# Mutating a minibinder against a cupin protein

The target is a cupin domain-containing protein from Actinomycetes.

Target sequence: MKSDDPCQLIEPVTVNRSALEVFSSDTPRVKGRWIVEPKATGWDDYALSEWELTRAGMSDYHPHDEVTFVLEGELRIRVDETTVVGRPGDTITVPAGSTGHYWAPTYARMLGIYGPNPDGAASEYLDYWEIDDQA

Starting binder sequence: MKKSKEMKEAKKKVDKLVEKLAKSKDKEEKAKLLTEAADELRPIFPSSFARYVIANYIAVGVKKVGKEKGIDVSDSLEMVDNIN

Predicted complex (target, then binder):
Amino acid sequence: MKSDDPCQLIEPVTVNRSALEVFSSDTPRVKGRWIVEPKATGWDDYALSEWELTRAGMSDYHPHDEVTFVLEGELRIRVDETTVVGRPGDTITVPAGSTGHYWAPTYARMLGIYGPNPDGAASEYLDYWEIDDQA
Amino acid sequence: MKKSKEMKEAKKKVDKLVEKLAKSKDKEEKAKLLTEAADELRPIFPSSFARYVIANYIAVGVKKVGKEKGIDVSDSLEMVDNIN
């Protein structure tokens, strides 16, 4: 039966099943996807990504807070002189205005939660490096 | 921590297009310039995940020009958010 109520009955629950994709041709060991996209004009709540590093690291600057939730593997994060190791189930908060250095000697997959960023202040994507162990 | 020669050359072209984009007063000219700027970066950032990187780089440039020249760039930034 179809509802004729002028109040819109919208399904609040969705499933996002997009695939992880390479971040750039210069960073082949970084993959990710946006689940909730950030905007250049800003956002009042959060943006959300799933991303992974495979024997690689990267650094970036965010004017907003970032929370990293580790889904799989082992992630290293350095801000200033502090390095932490995240394992599945760990949450790591990187405060607004930080340059974060993220790397996975083997593999890590995580959710990234970003913001708020109401003014749309820009992030900076800085470094990328590969880690080639000789096991 | 290495940037390709392709990335450096693309950024140089994009910076010129962004300057024109920020200064333009014609919506259709802005759309053309924005598309051209994004297309310079798209071979390097081909995925939908990378779309925000393209948008972010262009928006930074637009904001910088707006600040330096005293130009209102609100319309240009709205268009940047709709980059495909």

All structures and changes in binding described here are predictions, not measurements.

## 1. K3→Q and F45→W

Do the binder mutations K3→Q and F45→W impair binding? No; predicted binding is left intact. Binder K3 only grazes target L126, and glutamine finds no lasting partner. W45 rests on target S24 as F45 does, adding a hydrogen bond without a net gain for the pair. The starting design remains the baseline, the best design so far and the one each mutant is built on.

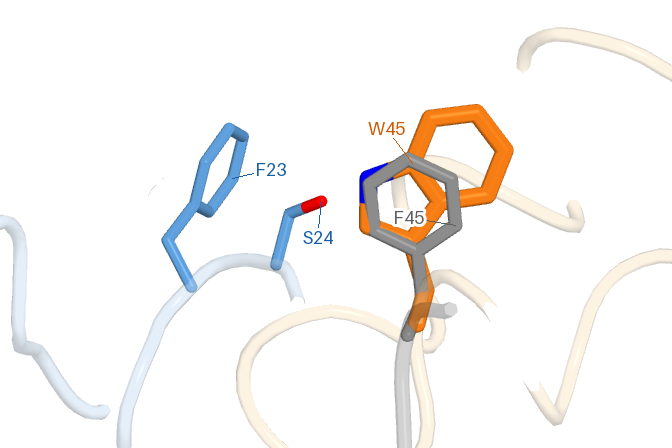
F45→W beside target F23 and S24, with the old side chain gray, the new one orange and target residues blue. Throughout, dashed lines are the polar contacts of just the one model drawn; some don't hold up in repeat predictions, and the text doesn't count them.

## 2. F49→P

Should F49→P be a priority when choosing binders to make? No; predicted binding falls. In binder helix 3, F49 lies against target F23, K31, G32, R33 and W34, and its backbone hydrogen-bonds to W34. The mutant cannot be placed reliably. Proline lacks both the aromatic ring and a backbone NH, and either loss could matter.

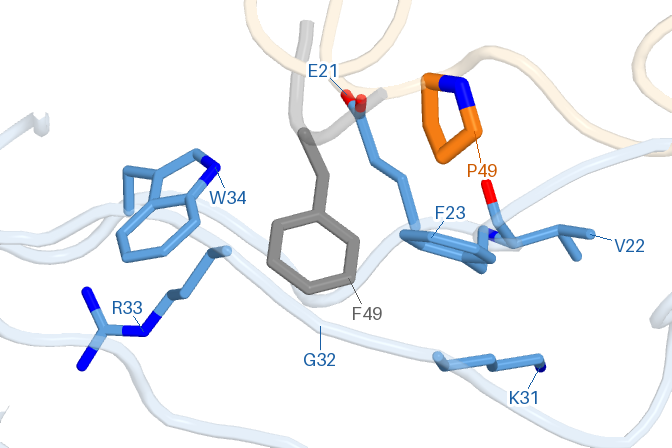
F49→P, overlaid on the baseline pose, near target F23, G32, R33 and W34.

## 3. F49→H and N56→S

Are F49→H and N56→S together enhancing, neutral or detrimental? Neutral, for computed affinity. H49 keeps most of the phenylalanine's contacts, though not target K31. S56 gives up the hydrogen bond from N56 to the target S123 backbone. Meanwhile, binder Y52 moves from target W34 to A40 and W43, and binder K63 bonds to the target D119 backbone, so gains may offset losses.

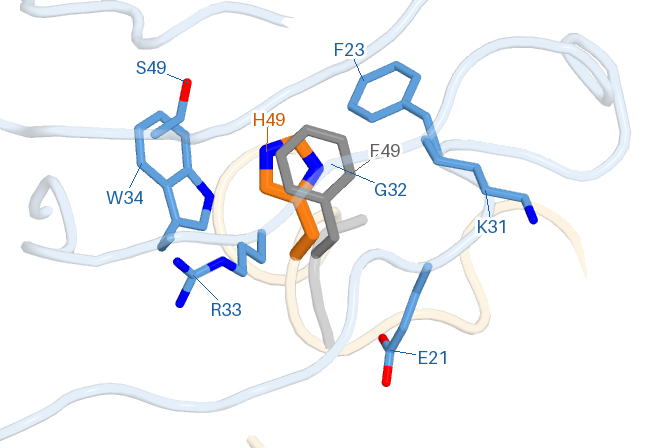
F49→H among target F23, K31, G32, R33 and W34.

## 4. Y52→L

Would a Y52→L mutant lose grip on the target? Yes, its grip is expected to loosen sharply. Y52, in binder helix 3, sits against target W34, P38 and K39. With leucine, no dependable binding arrangement emerges. A shorter, branched side chain probably cannot replace a broad ring against tryptophan and proline.

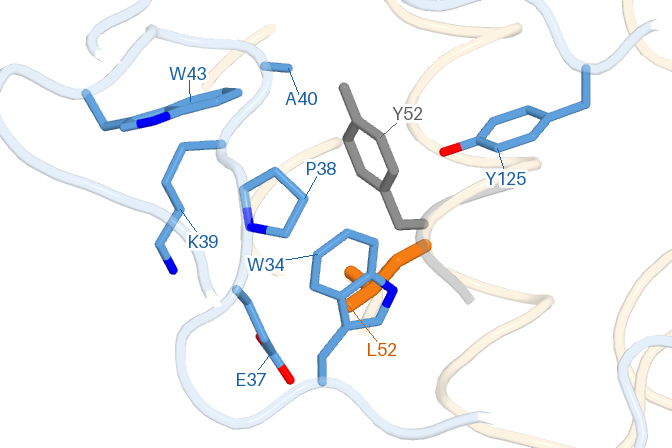
Y52→L with target W34, P38, K39 and W43.

## 5. D81→I

Is D81→I harmful or helpful? Very harmful, the prediction suggests. From binder helix 4, D81 nestles against the target's K39–T41 loop, hydrogen-bonding to the backbone of A40 and T41 and to the T41 side chain. The mutant's position is uncertain, but isoleucine's side chain cannot accept hydrogen bonds, a likely reason for the drop.

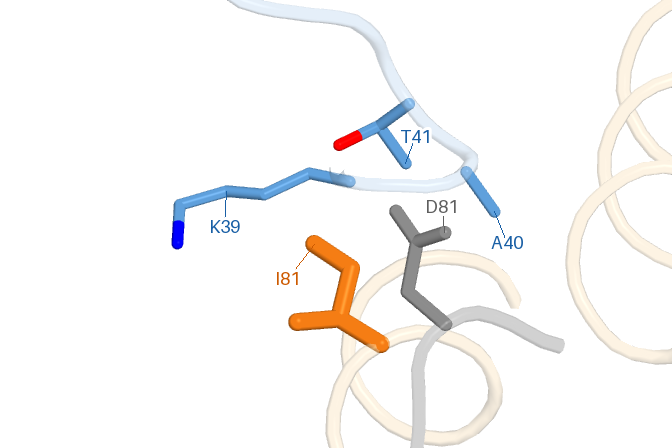
D81→I beside target K39, A40 and T41.

## 6. F49→H

Would swapping the baseline for F49→H alone improve the binder? No, it is a predicted setback, with no trustworthy placement on the target. Histidine is smaller and more polar than phenylalanine and may suit target F23 and W34 less well. The same mutation is tolerated alongside N56→S in mutant 3, so its effect seems to depend on context, though the contacts do not establish how.

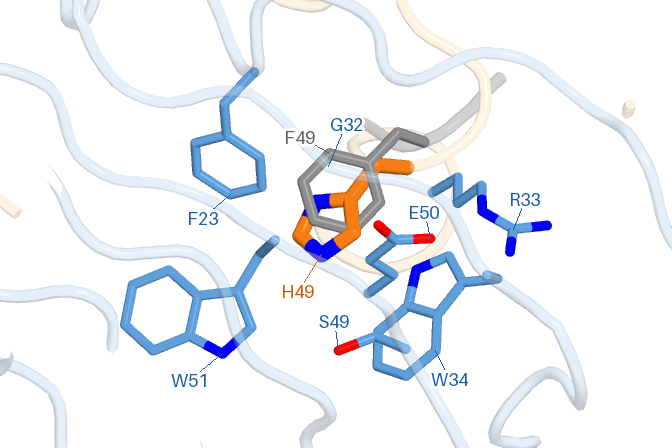
F49→H with target F23, G32, R33, W34 and W51.

## 7. E78→R

Does E78→R impair binding? Yes, modelled binding is impaired. Either residue at this site in binder helix 4 only brushes target T41, while binder Y52 loses contact with target K39 in the mutant. The charge reversal might be unfavorable near that lysine, but the direct contacts offer no explanation.

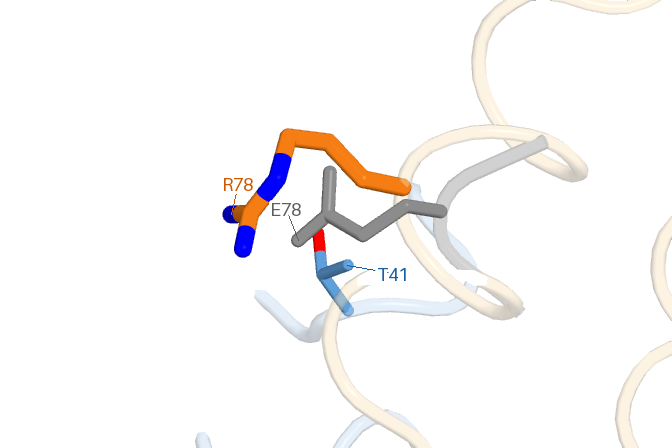
E78→R near target T41.

## 8. P43→K and F49→I

Does a mutant with P43→K and F49→I deserve priority? No; predicted binding falls steeply, and the binder has no well-defined position. P43, in binder helix 2, scarcely meets target S25, whereas F49 is extensively packed. Losing the ring is the likelier cause given mutant 2, although the two mutations are not tested separately.

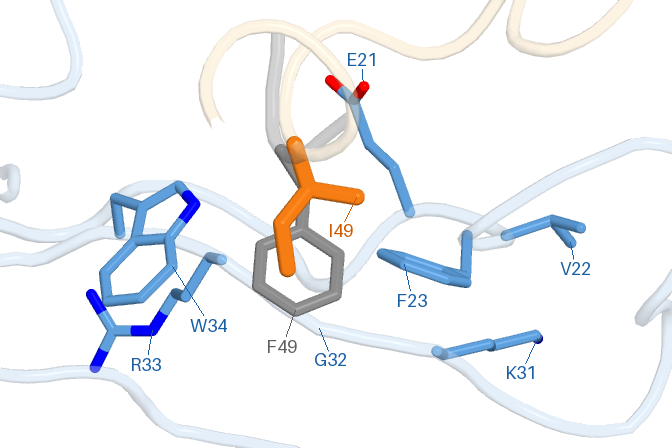
F49→I near target F23, G32, R33 and W34.

## 9. E6→A and I44→K

Is the pair E6→A and I44→K enhancing, neutral or detrimental? Enhancing, by prediction, and both mutations enter the baseline. In binder helix 1, E6 has no stable target contact, but the A6 backbone hydrogen-bonds to target D26. Removing a negative charge may ease the approach to that aspartate. In helix 2, K44 retains isoleucine's backbone pairing with target S25 but loses the bond to its side chain.

The binder also shifts. Its M1 meets target W129, its K2 pairs backbones with target Y128, and its K3 forms a salt bridge with target D127. Binder S47 and S48 give up hydrogen bonds to target V22 and E21, respectively. Neither mutation can be credited alone.

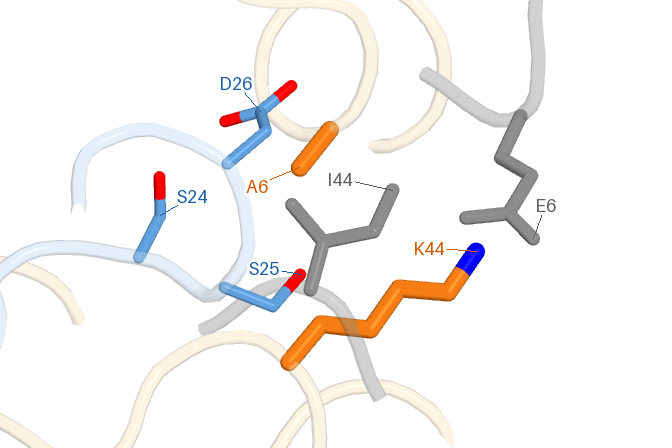
I44→K and E6→A with target S24, S25 and D26.

## 10. D81→E

Would D81→E loosen the new baseline's grip? No, the computed grip stays about the same. Glutamate reproduces aspartate's hydrogen bonds to target A40 and T41 and adds some packing against A40. Set beside D81→I, this suggests that the carboxylate matters more than its exact reach. The baseline keeps D81.

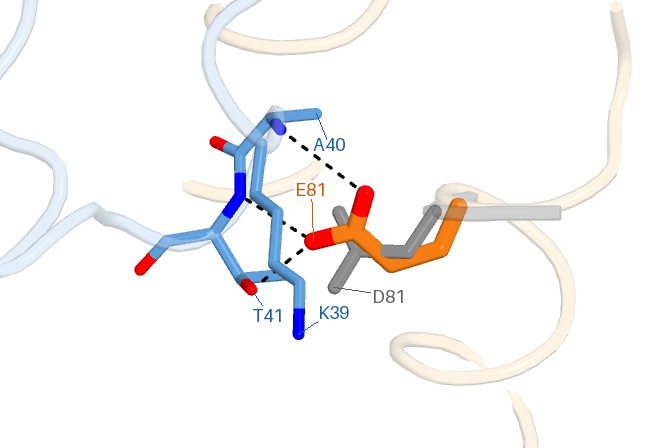
D81→E beside target K39, A40 and T41.

## 11. V80→A

Is V80→A harmful or helpful? Harmful, apparently, to predicted binding. Both residues only skim target A40 from binder helix 4. Elsewhere, binder P46 leaves target V22 and binder K63 loses its bond to the target T41 backbone, despite new packing by binder F49 and A59. The effect may be indirect, with valine helping to hold the binder's helices in place.

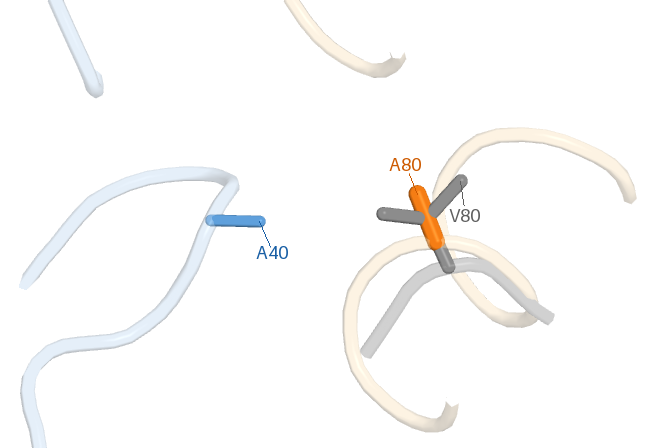
V80→A near target A40.

## 12. P46→Q and S47→D

Would adopting P46→Q and S47→D improve on the baseline? No, it is a large predicted setback. In this binder loop, P46 contacts target E21, V22 and S24, while S47 fits against target E21 and F23 and bonds to the backbones of V22 and G32. The mutant cannot be positioned with confidence. Aspartate may be repelled by E21, but losing proline's rigidity could also contribute.

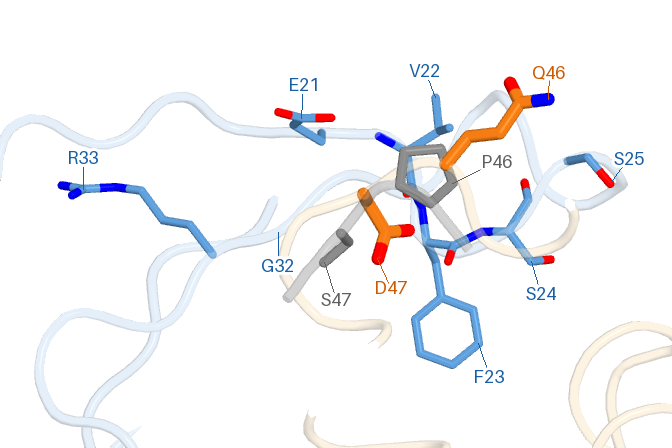
S47→D and P46→Q, overlaid on the baseline pose, with target E21, V22, F23, S24 and G32.

## 13. P46→S

Does P46→S impair binding? No; binding is expected to hold about level, and P46 stays. Serine keeps only a glancing contact with target E21. Binder S47 trades a hydrogen bond with target V22 for one with F23, and binder S48 gains one to E21, while binder K3 and S4 lose their links to target D127 and D26. Proline itself seems dispensable.

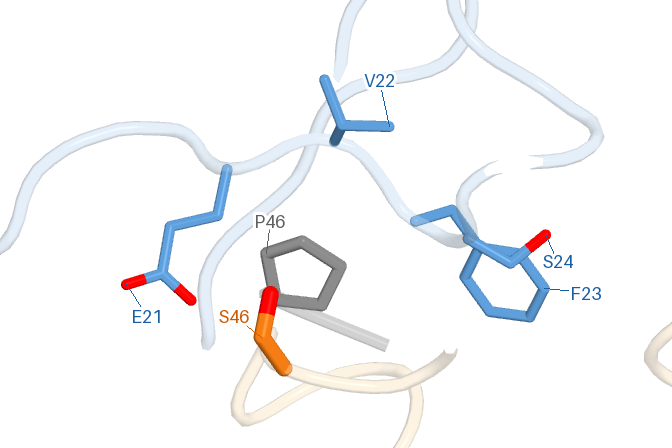
P46→S beside target E21, V22, F23 and S24.

## 14. F45→T and S47→N

Should F45→T with S47→N be prioritized? No; computed binding drops greatly, leaving no reliable bound structure. The mutations remove the loop's ring on target S24 and enlarge the serine that fits by target E21, F23 and G32. Mutant 12 also replaces S47, hinting that space is tight there, but no mutant isolates that position.

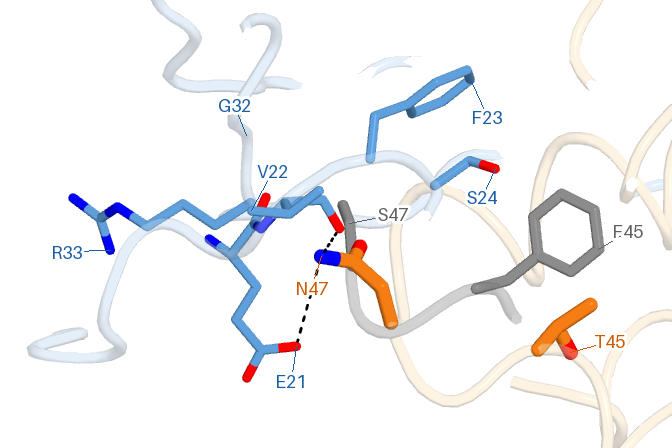
S47→N and F45→T with target E21, F23, S24 and G32.

## 15. Y57→A

Is Y57→A enhancing, neutral or detrimental? Detrimental to predicted affinity. Y57 extends from binder helix 3 to lie on target A122, whereas alanine makes no persistent contact. A methyl group is probably too short to reach this target loop.

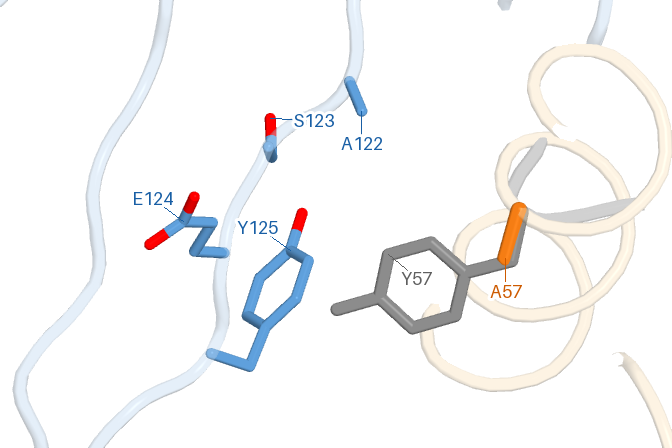
Y57→A near target A122, S123, E124 and Y125.

## 16. A55→F

Would an A55→F mutant lose grip? Yes, its modelled grip is far looser. A55, in binder helix 3, lightly touches target A40, and phenylalanine finds no steady partner on the target. Some contacts form elsewhere, but binder M1, P46 and F49 part from target D127, V22 and Y114, respectively. The added bulk may disturb how the binder sits.

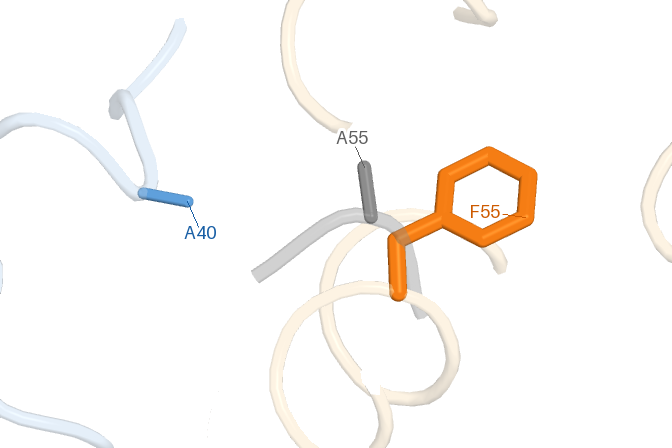
A55→F near target A40.

## 17. K44→R

Is K44→R harmful or helpful? Neither, according to the prediction, so K44 stays. Both residues hydrogen-bond through their backbone to the backbone of target S25. Exchanging one long, positive side chain for another plausibly leaves such a bond undisturbed.

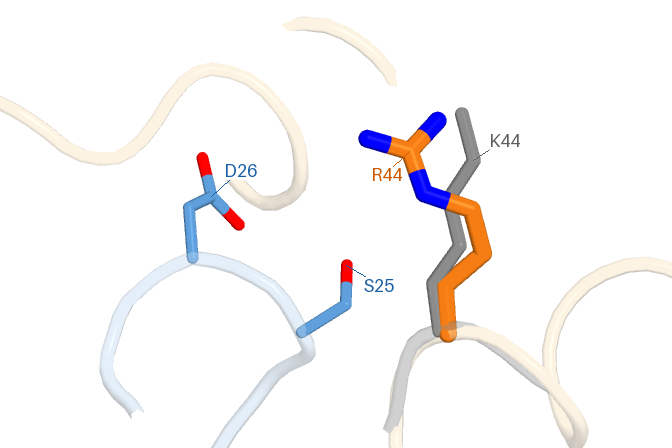
K44→R beside target S25 and D26.

## 18. S4→F

Would swapping the baseline for S4→F improve the binder? Yes, it is a predicted improvement, and the mutation is kept. In the binder's N-terminal loop, S4 hydrogen-bonds to target D26. Phenylalanine instead settles among target F23, T27, M58, Y125, L126, D127 and Y128, and binder F49 gains contact with Y125.

Burying a ring among these partly hydrophobic neighbors probably outweighs the losses, which include the binder K3 salt bridge and the packing of binder M1 and V53 against target W129 and F23, respectively.

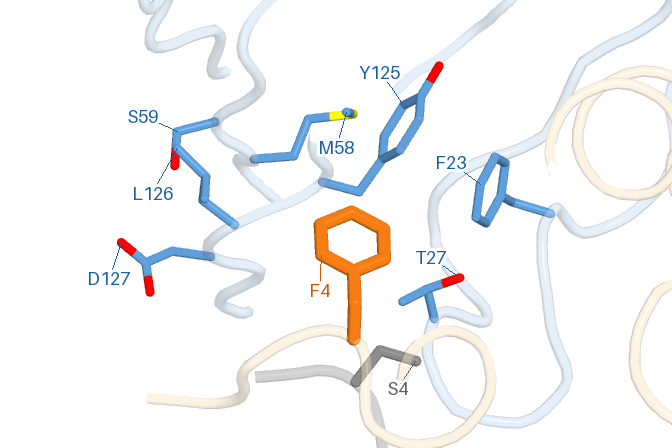
S4→F among target F23, T27, M58, Y125, L126 and D127.

## The resulting design

The best design carries E6→A, I44→K and S4→F. It is predicted to bind far better than the starting design, and its interface is modelled with confidence.

Final binder sequence: MKKFKAMKEAKKKVDKLVEKLAKSKDKEEKAKLLTEAADELRPKFPSSFARYVIANYIAVGVKKVGKEKGIDVSDSLEMVDNIN

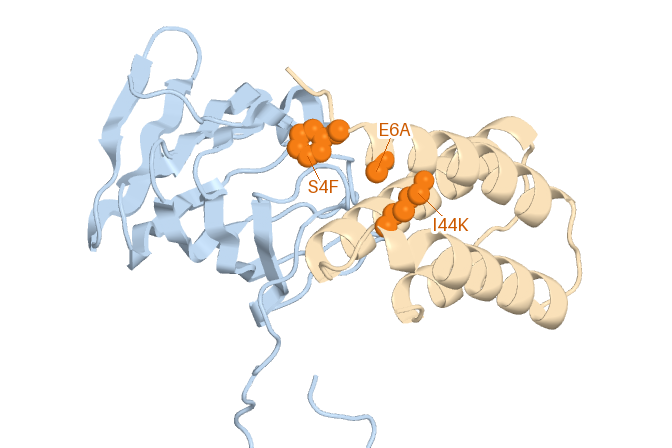
The whole final complex, with the target pale blue, the binder pale orange and side chains that differ from the start as orange spheres.

## What this target wants from a binder

The predictions favor aromatic side chains at binder positions 4, 49, 52 and 57. F4 fills a site lined by target F23, M58 and Y125, and F49 meets target F23, W34, Y114 and Y125. Y52 covers target W34, P38 and W43, and Y57 reaches target A122.

They also favor polar groups that meet the target's backbone. Binder position 81 suits a carboxylate, either D or E, facing target A40 and T41. A small serine at 47 appears to suit target V22 and G32, although that evidence comes from paired mutations. A6 and K44, favored as a pair, use their own backbones to bond to target D26 and S25. Arginine at 44 and serine at 46 are each tolerated.

The predictions argue against removing the binder's rings at 49, 52 or 57, and against histidine at 49 on its own. They also disfavor a hydrophobic replacement at 81, a bulky residue at 55, alanine at 80 and arginine at 78. Those last three positions hardly touch the target, so a light contact does not mean a residue is free to change.